# A nanobody on the surface of a plant peptidylprolyl isomerase

The surface we are looking at is a patch of strands, short helices and loops on a plant peptidylprolyl isomerase. It is rich in aromatic side chains, and our binder, a nanobody, covers it with all three CDR loops. Every structure and binding effect here is computed, not measured.

Here is the target: MGVEKQVIRPGNGPQPRPGQKVTVHCTGYGKNGDLSQKFWSTKDPGQQPFEFTIGKGSVIKGWDEGVLGMQLGEVARLRCSPDYAYGPSGFPAWGIQPNSVLDFEIEVLSAK

And here is the starting nanobody: QVQLQESGGGLVQPGGSLRLSCAASGFPRPIALMGWFRQAPGKEREFVAASNLLFLSTNYADSVKGRFTISTDNAKNTVYLQMNSLNSGDTAVYYCAASTRASSEVDLERTYDYWGQGTQVTVSS

Backbone model:
């Protein structure tokens, strides 16, 4: 259980520290139980890179813990167990079934 | 057609409780953020509470923290506001608001693209 990381492109900077504001691109996969199916992306029309305070529970656990292990400029695919994502409730409006494993492809754009 | 429908407002004595509901329908994209704002007569509209549905986080204005609880029904695109220990300062029209965009600026009116018509909450002895 938890988050598993597969590096796609290594970073060239420090890892974020808890309390920093991190800006990312992210694409979420796992729609209808299918890890190849996107449900949302910061690159979708009308979306933008997302900024959050890391290590403070401002986002789902998979992001909060997974991005702490990523360097500035790194692109990685994070596989999040359900308890690190939307759990037994899922998020049906987004096509996320109960107890879904989700993948997030994340690029760390800045940490400050 | 996009609709946010508030319900549950009314008259209540100080110290009492109310539960507001907001049901969302007709949205062209899944909702990422739902919030509650309120406006007392002659005052500007102010933030009360928000739920970031995509990231499972909640935020409250300091004036309601510990007394109000925002929650959601994931199956029904519905957000609730449980209001306890109400006082005269809570008298206002309460508005539901929503956005299909993820944002960390949940307490700003400009973050929300869709608004309900409001429900009146009156706290009087």
């Amino acid at each position: 259980m938890g988050v598993e990381k597969q590096v796609i492109r290594p970073g060239n900077g420090p890892q974020p520290r808890p309390g920093q504001k991190v800006t990312v691109h992210c694409t979420g996969y796992g729609k209808n139980g299918d890890l190849s199916q996107k449900f949302w992306s910061t690159k979708d029309p009308g979306q933008q890179p997302f900024e959050f305070t890391i290590g403070k529970g401002s986002v789902i656990k998979g992001w909060d813990e997974g991005v702490l292990g990523m360097q500035l400029g790194e692109v990685a695919r994070l596989r999040c167990s359900p308890d690190y994502a939307y759990g037994p409730s899922g998020f049906p409006a987004w096509g996320i079934q109960p107890n879904s494993v989700l993948d997030f492809e994340i690029e760390v754009l800045s940490a400050k | 057609q996009v609709q946010l429908q508030e319900s549950g407002g009314g008259l209540v004595q100080p110290g009492g409780s109310l539960r507001l509901s907001c049901a969302a329908s007709g949205f062209p994209r899944p909702i990422a953020l739902m919030g509650w704002f309120r406006q007392a007569p002659g005052k500007e509209r102010e933030f009360v509470a928000a739920s970031n549905l995509l990231f499972l986080s909640t935020n409250y204005a300091d004036s309601v923290k510990g007394r109000f609880t925002i929650s959601t029904d994931n199956a029904k695109n519905t957000v609730y506001l449980q209001m306890n220990s109400l006082n005269s300062g809570d008298t206002a029209v309460y508005y539901c608001a929503a956005s299909t965009r993820a944002s960390s600026e949940v307490d700003l009116e400009r973050t929300y693209d869709y608004w309900g018509q409001g429900t009146q909450v009156t706290v009087s002895s």

Numbering runs sequentially along each chain, without an antibody scheme. Each trial makes replacements in the nanobody and is compared with the parent, the best design up to that point.

## Trial 1: L54Y+R101N

We begin with L54Y+R101N. In CDR2, L54 rests against the target's W40 and W94 and hydrogen-bonds through its backbone to Y86, while R101 in CDR3 grazes the target's G46 and Q47.

The pair is predicted to weaken binding, and no reliable pose emerges. Tyrosine may crowd the tryptophans, but we cannot separate that from the loss of arginine.

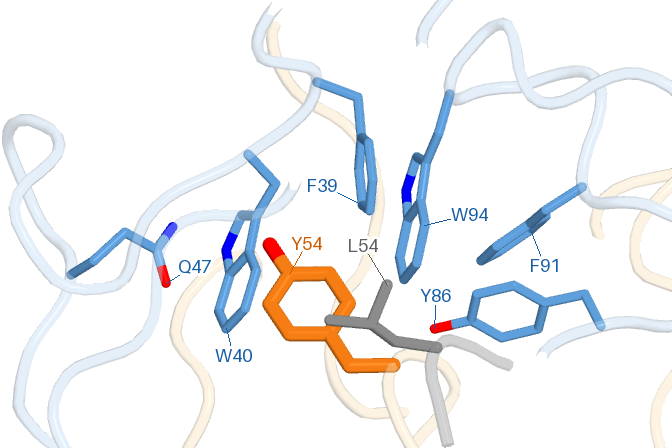
L54Y near target W40, Y86 and W94, with the old side chain gray, the new one orange and the target's residues blue. In every panel, a dashed line is a polar contact in that particular model; only those that persist from model to model count as bonds in the text.

## Trial 2: L54I

L54I changes only the branching of that leucine beside the target's W40 and W94. Predicted binding stays about the same. Isoleucine keeps both tryptophan contacts and the backbone bond to Y86, suggesting that either aliphatic shape fits.

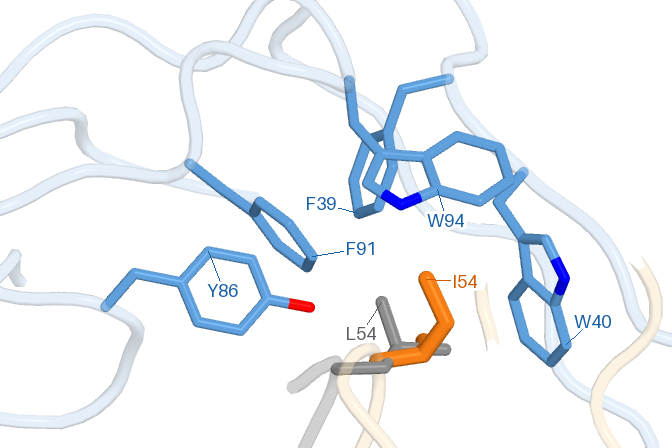
L54I with target W40, Y86 and W94.

## Trial 3: A102V

A102V enlarges a CDR3 alanine that sits against the target's F50. The prediction is essentially unchanged. Valine keeps F50, reaches W40 and makes a backbone hydrogen bond to Q47, so there seems to be room here, though the added contacts bring no clear gain.

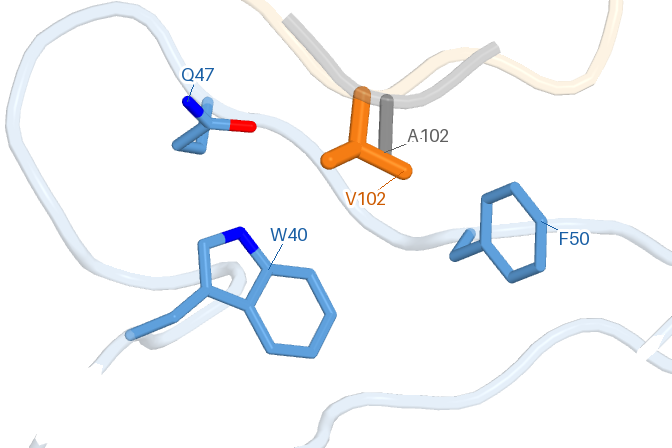
A102V with target W40, Q47 and F50.

## Trial 4: L56K

Back in CDR2, L56K puts a positive charge where leucine leans on the target's I60 and Y86. This design is predicted to bind about as well as the parent. Lysine touches the same residues, probably using its hydrocarbon stem while its charged tip stays in water.

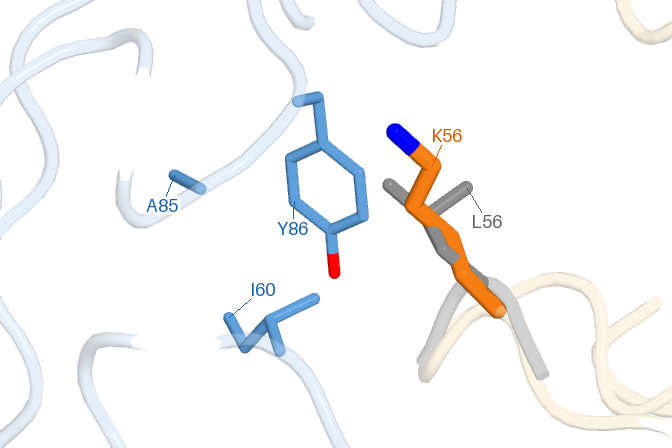
L56K with target I60, A85 and Y86.

## Trial 5: F55K

F55K brings lysine to the neighboring position, where phenylalanine nestles among the target's F50, V59 and W63. It is predicted to bind far worse, and the complex cannot be modelled with confidence. This hydrophobic pocket likely strips water from the charge without offering it a partner.

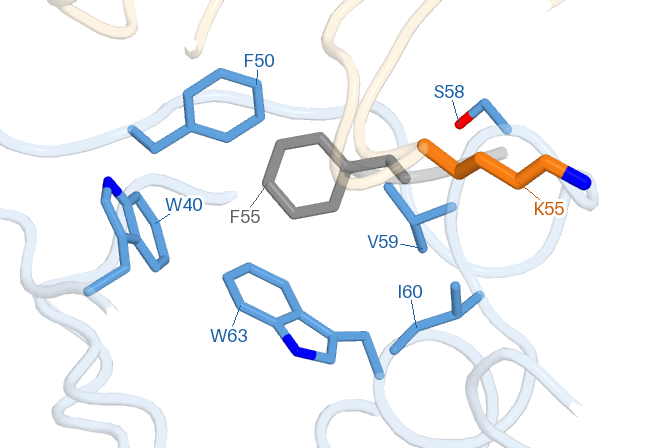
F55K with target F50, V59, I60 and W63.

## Trial 6: F55D

F55D gives the opposite charge to the residue facing the target's F50, V59 and W63. This too is predicted to weaken binding greatly, leaving no trustworthy pose. Since both signs fare badly, the likely trouble is trading hydrophobic contact for a buried charge.

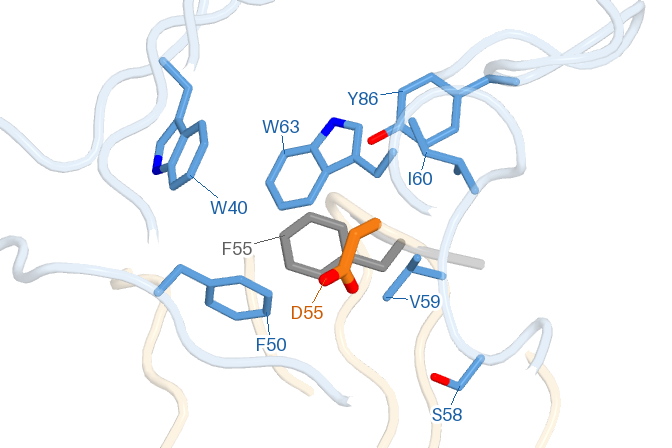
F55D with target F50, V59, I60 and W63.

## Trial 7: A32S

In CDR1, A32S adds a hydroxyl to an alanine that only brushes the target's W94. Predicted binding hardly moves. Serine's contact is just as faint, presumably because both side chains are too short to engage the ring.

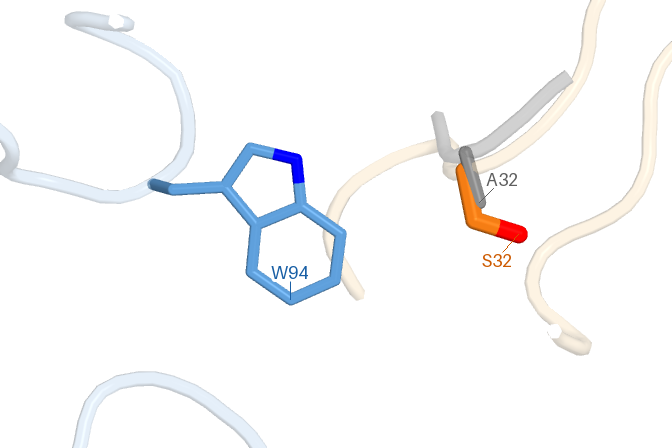
A32S with target W94.

## Trial 8: S104N

S104N lengthens a CDR3 serine that hydrogen-bonds to the backbone of the target's E51. We see no clear change in predicted binding. Asparagine bonds to the backbone of both P49 and E51 and lies against E51, so this strand edge appears to accept either neutral polar group.

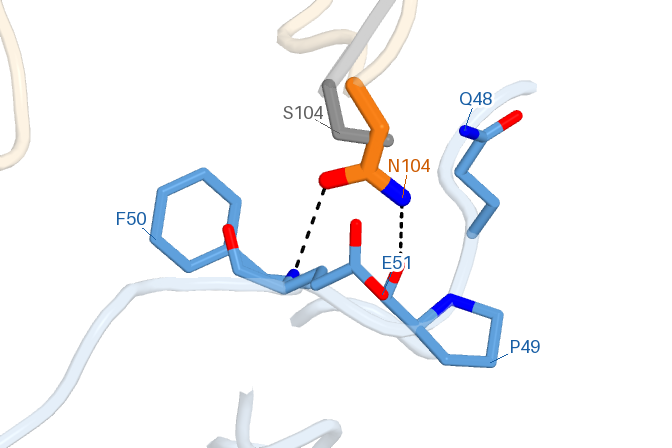
S104N with target P49, F50 and E51, the old binder laid onto the new pose.

## Trial 9: A102D

A102D puts a carboxylate in place of the methyl group against the target's F50. The design is predicted to bind worse, and its placement becomes uncertain. Because valine is tolerated here, charge beside the aromatic ring is a likelier cause than size.

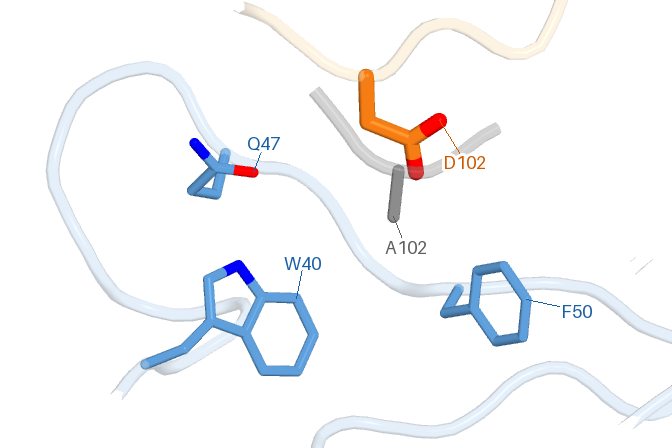
A102D with target W40, Q47 and F50.

## Trial 10: S103D

S103D places aspartate one position along, where serine just skims the target's F50. Binding is predicted to stay level. Aspartate finds a hydrogen bond to the target's Q48, which may simply repay the cost of shedding some water.

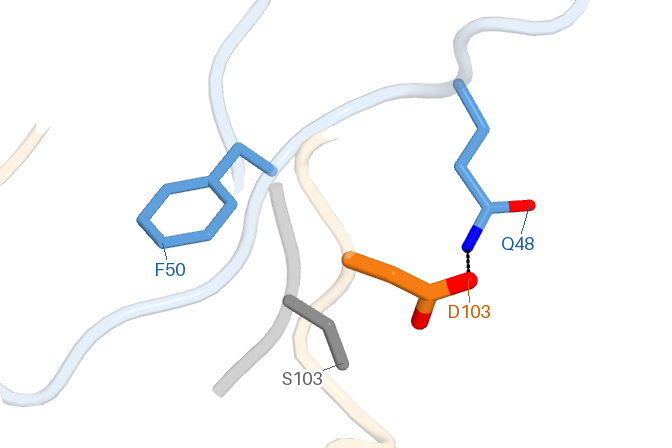
S103D with target Q48 and F50.

## Trial 11: L53M+F55V

L53M+F55V changes the CDR2 leucine against the target's F91 and the phenylalanine in the pocket of F50, V59 and W63. Together they are predicted to strengthen binding, and this design becomes the parent.

Methionine keeps F91. Valine keeps the pocket contacts and adds a backbone-to-backbone hydrogen bond with the target's I60, while the binder's S104 now meets F50. A smaller hydrophobic residue may let the loop settle closer, though neither replacement can be credited alone.

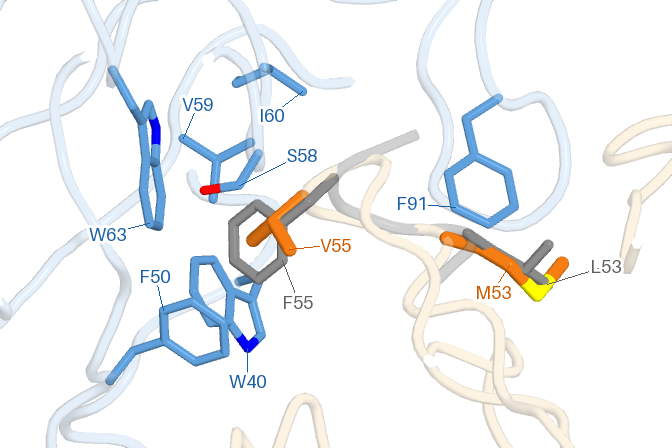
L53M+F55V with target F50, V59, I60, W63 and F91.

## Trial 12: L54S+S57N

In this parent, L54 touches the target's W40, F91 and W94 and bonds to Y86, while S57 lightly meets S58. L54S+S57N changes both CDR2 positions.

The pair is predicted to bind much worse, with no dependable pose. Serine probably leaves the aromatic cluster without a hydrophobic partner, although the asparagine may contribute too.

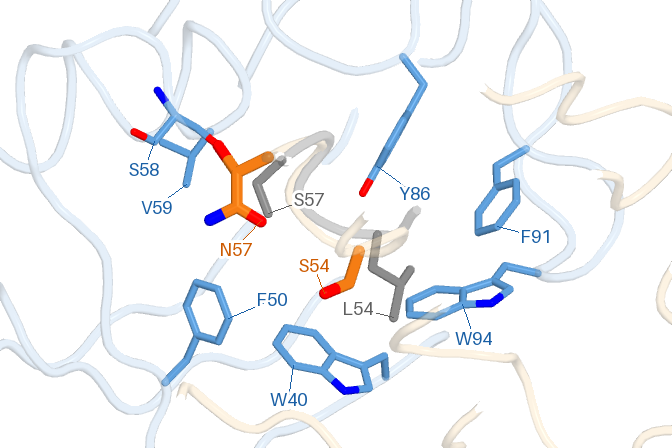
L54S+S57N with target W40, S58, Y86, F91 and W94.

## Trial 13: L56D+E105Q

L56D+E105Q replaces the leucine on the target's I60 and Y86, along with a CDR3 glutamate that grazes Q48. Predicted binding is much as before.

Aspartate only brushes I60, and glutamine makes no lasting contact. The binder's S57 gains a bond to the S58 backbone and A102 meets F50, while L54 loses F91 and R101 loses Q47. These shifts may balance, and position 56 again appears to tolerate charge.

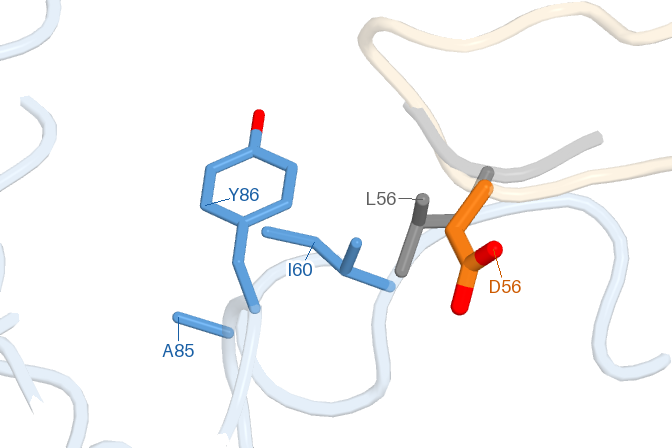
L56D with target I60, A85 and Y86.

## Trial 14: S104D

S104D makes an acid of the serine now lying against the target's F50 and E51. The replacement is predicted to weaken binding. Aspartate sits close to E51, and the binder's R101 loses its contact with Q47. Repulsion between the acids is the likely reason, since the similarly sized asparagine is tolerated in the starting design.

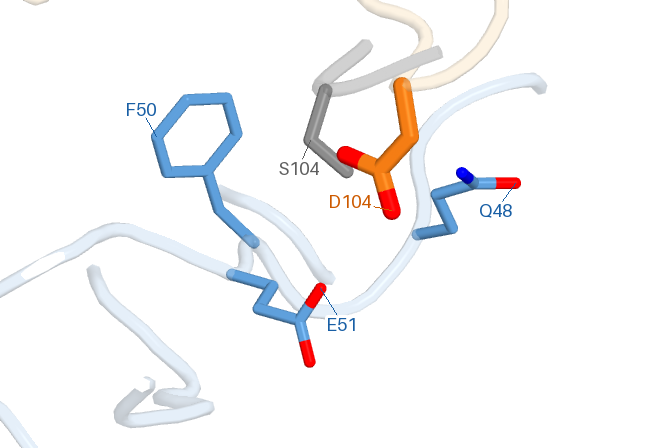
S104D with target Q48, F50 and E51.

## Trial 15: L56F+S57G

L56F+S57G puts a ring where leucine meets the target's I60 and Y86, and removes the serine side chain near S58. The result is predicted to bind worse.

Phenylalanine keeps I60 and forms backbone bonds with V59 and I60, but loses Y86. Glycine skims S58 and V59, while the binder's L54 reaches F39 and V55 reaches W40. Losing Y86 or loosening the loop could outweigh these gains, but the contacts do not settle it.

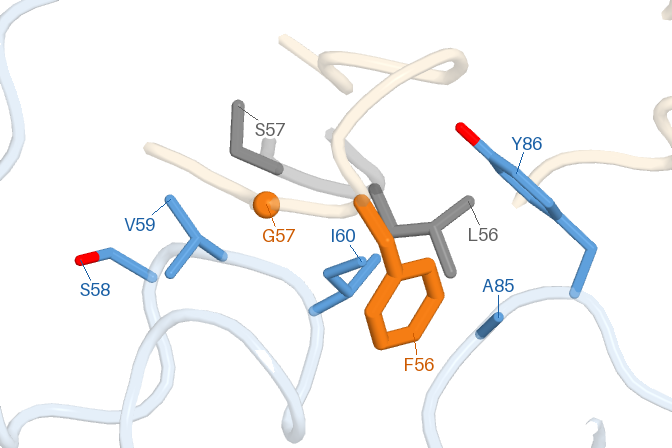
L56F+S57G with target S58, V59, I60 and Y86.

## Trial 16: V55I

V55I adds a carbon to the valine that occupies the target's F50, V59 and W63 pocket and bonds to I60. Isoleucine is predicted to bind worse. It keeps all those contacts, but the binder's L56 slips off Y86. The larger phenylalanine also fits this pocket, so I suspect shape and loop position more than volume.

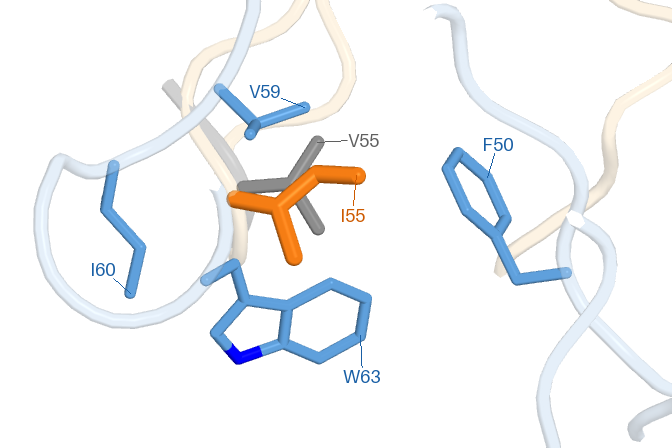
V55I with target F50, V59, I60 and W63.

## Trial 17: P30I

P30I replaces the CDR1 proline resting on the target's A93 and W94. This design is predicted to bind better, so we carry it forward as the parent.

Isoleucine contacts W40 and W94. The binder's M53 also reaches W94, and framework residue N74 bonds to the backbone of G90 and A93. Meanwhile, I31 loses its backbone bond to W94, L54 loses F91 and R101 loses Q47. Spanning both tryptophans, with a freer backbone, plausibly seats the nanobody more favorably.

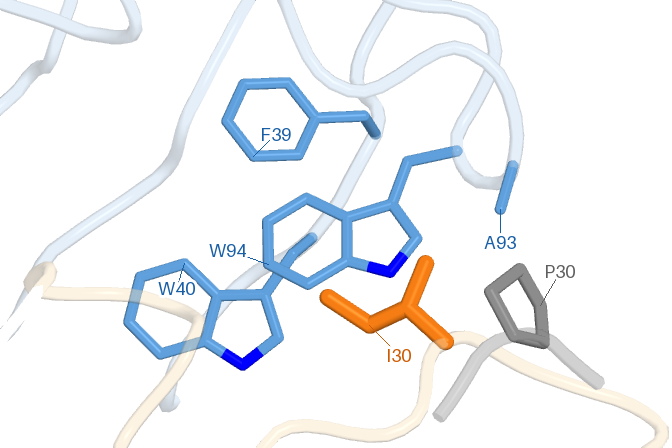
P30I with target W40, A93 and W94.

## Trial 18: L56I+A102Y

L56I+A102Y alters the leucine on the target's I60 and Y86, and the alanine that now touches W40 and F50 and bonds through its backbone to Q47.

The combination is predicted to weaken binding sharply, and no convincing pose is found. Position 56 has accepted quite different residues, so I suspect tyrosine overfills the space at 102, but neither replacement is tested alone.

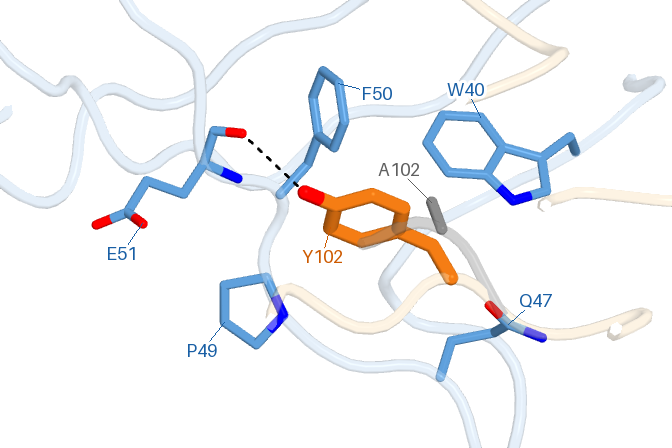
A102Y with target W40, Q47 and F50.

## Trial 19: A32L

A32L lengthens a CDR1 alanine that has no steady contact with the target in this parent. It is predicted to bind far better, and we keep it.

Leucine reaches the target's W40 and W94. The binder's I31 regains its backbone bond to W94, and L54 exchanges W94 for W63. A longer hydrophobic side chain likely fills space beside the tryptophans that alanine and serine leave open.

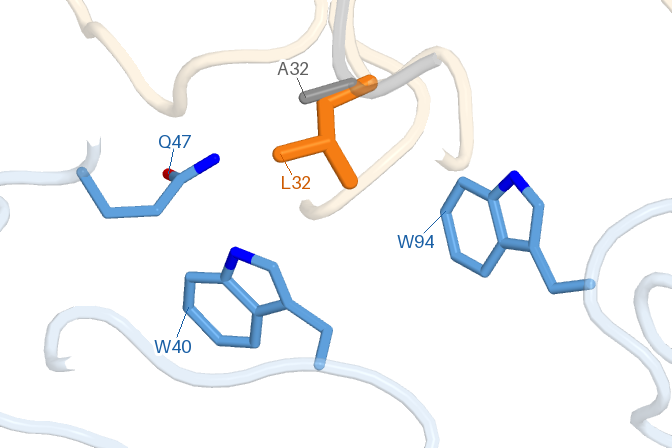
A32L with target W40, Q47 and W94.

## The design P30I+A32L+L53M+F55V

The best design overall carries P30I+A32L+L53M+F55V. It is predicted to bind far better than the starting nanobody, with a confidently modelled interface.

Its sequence is: QVQLQESGGGLVQPGGSLRLSCAASGFPRIILLMGWFRQAPGKEREFVAASNMLVLSTNYADSVKGRFTISTDNAKNTVYLQMNSLNSGDTAVYYCAASTRASSEVDLERTYDYWGQGTQVTVSS

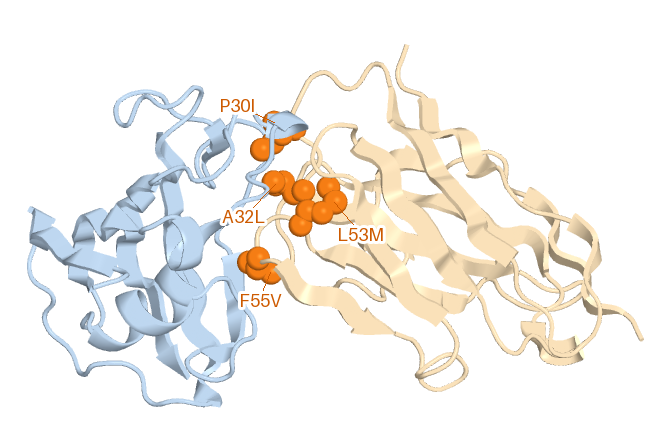
The whole final complex, with the target pale blue, the binder pale orange and the side chains that differ from the start as orange spheres.

## What this target wants from a binder

The predictions favor aliphatic side chains against this aromatic surface. In CDR1, that means isoleucine at 30 and leucine at 32, both meeting the target's W40 and W94. In CDR2, they favor methionine at 53 against F91 and W94, together with valine at 55 in the pocket of F50, V59 and W63. Position 54 suits leucine, or isoleucine in the starting design, beside W40. Backbone hydrogen bonds from binder positions 31, 54 and 55 to the target's W94, Y86 and I60 accompany this core, with framework N74 alongside.

The edges seem more forgiving. Binder positions 56 and 103 can accept charge, 102 suits a small hydrophobic residue against the target's F50, and 104 suits a neutral hydrogen-bonding group near E51.

The predictions argue against either charge at 55, isoleucine in place of valine there, and aspartate at 102 or 104. Serine or tyrosine at 54, tyrosine at 102, and phenylalanine at 56 with glycine at 57 are also suspect, though that evidence comes only from paired replacements. Extra contacts alone do not guarantee better predicted binding, and the clearest single gains come from extending hydrophobic side chains onto the target's W40 and W94.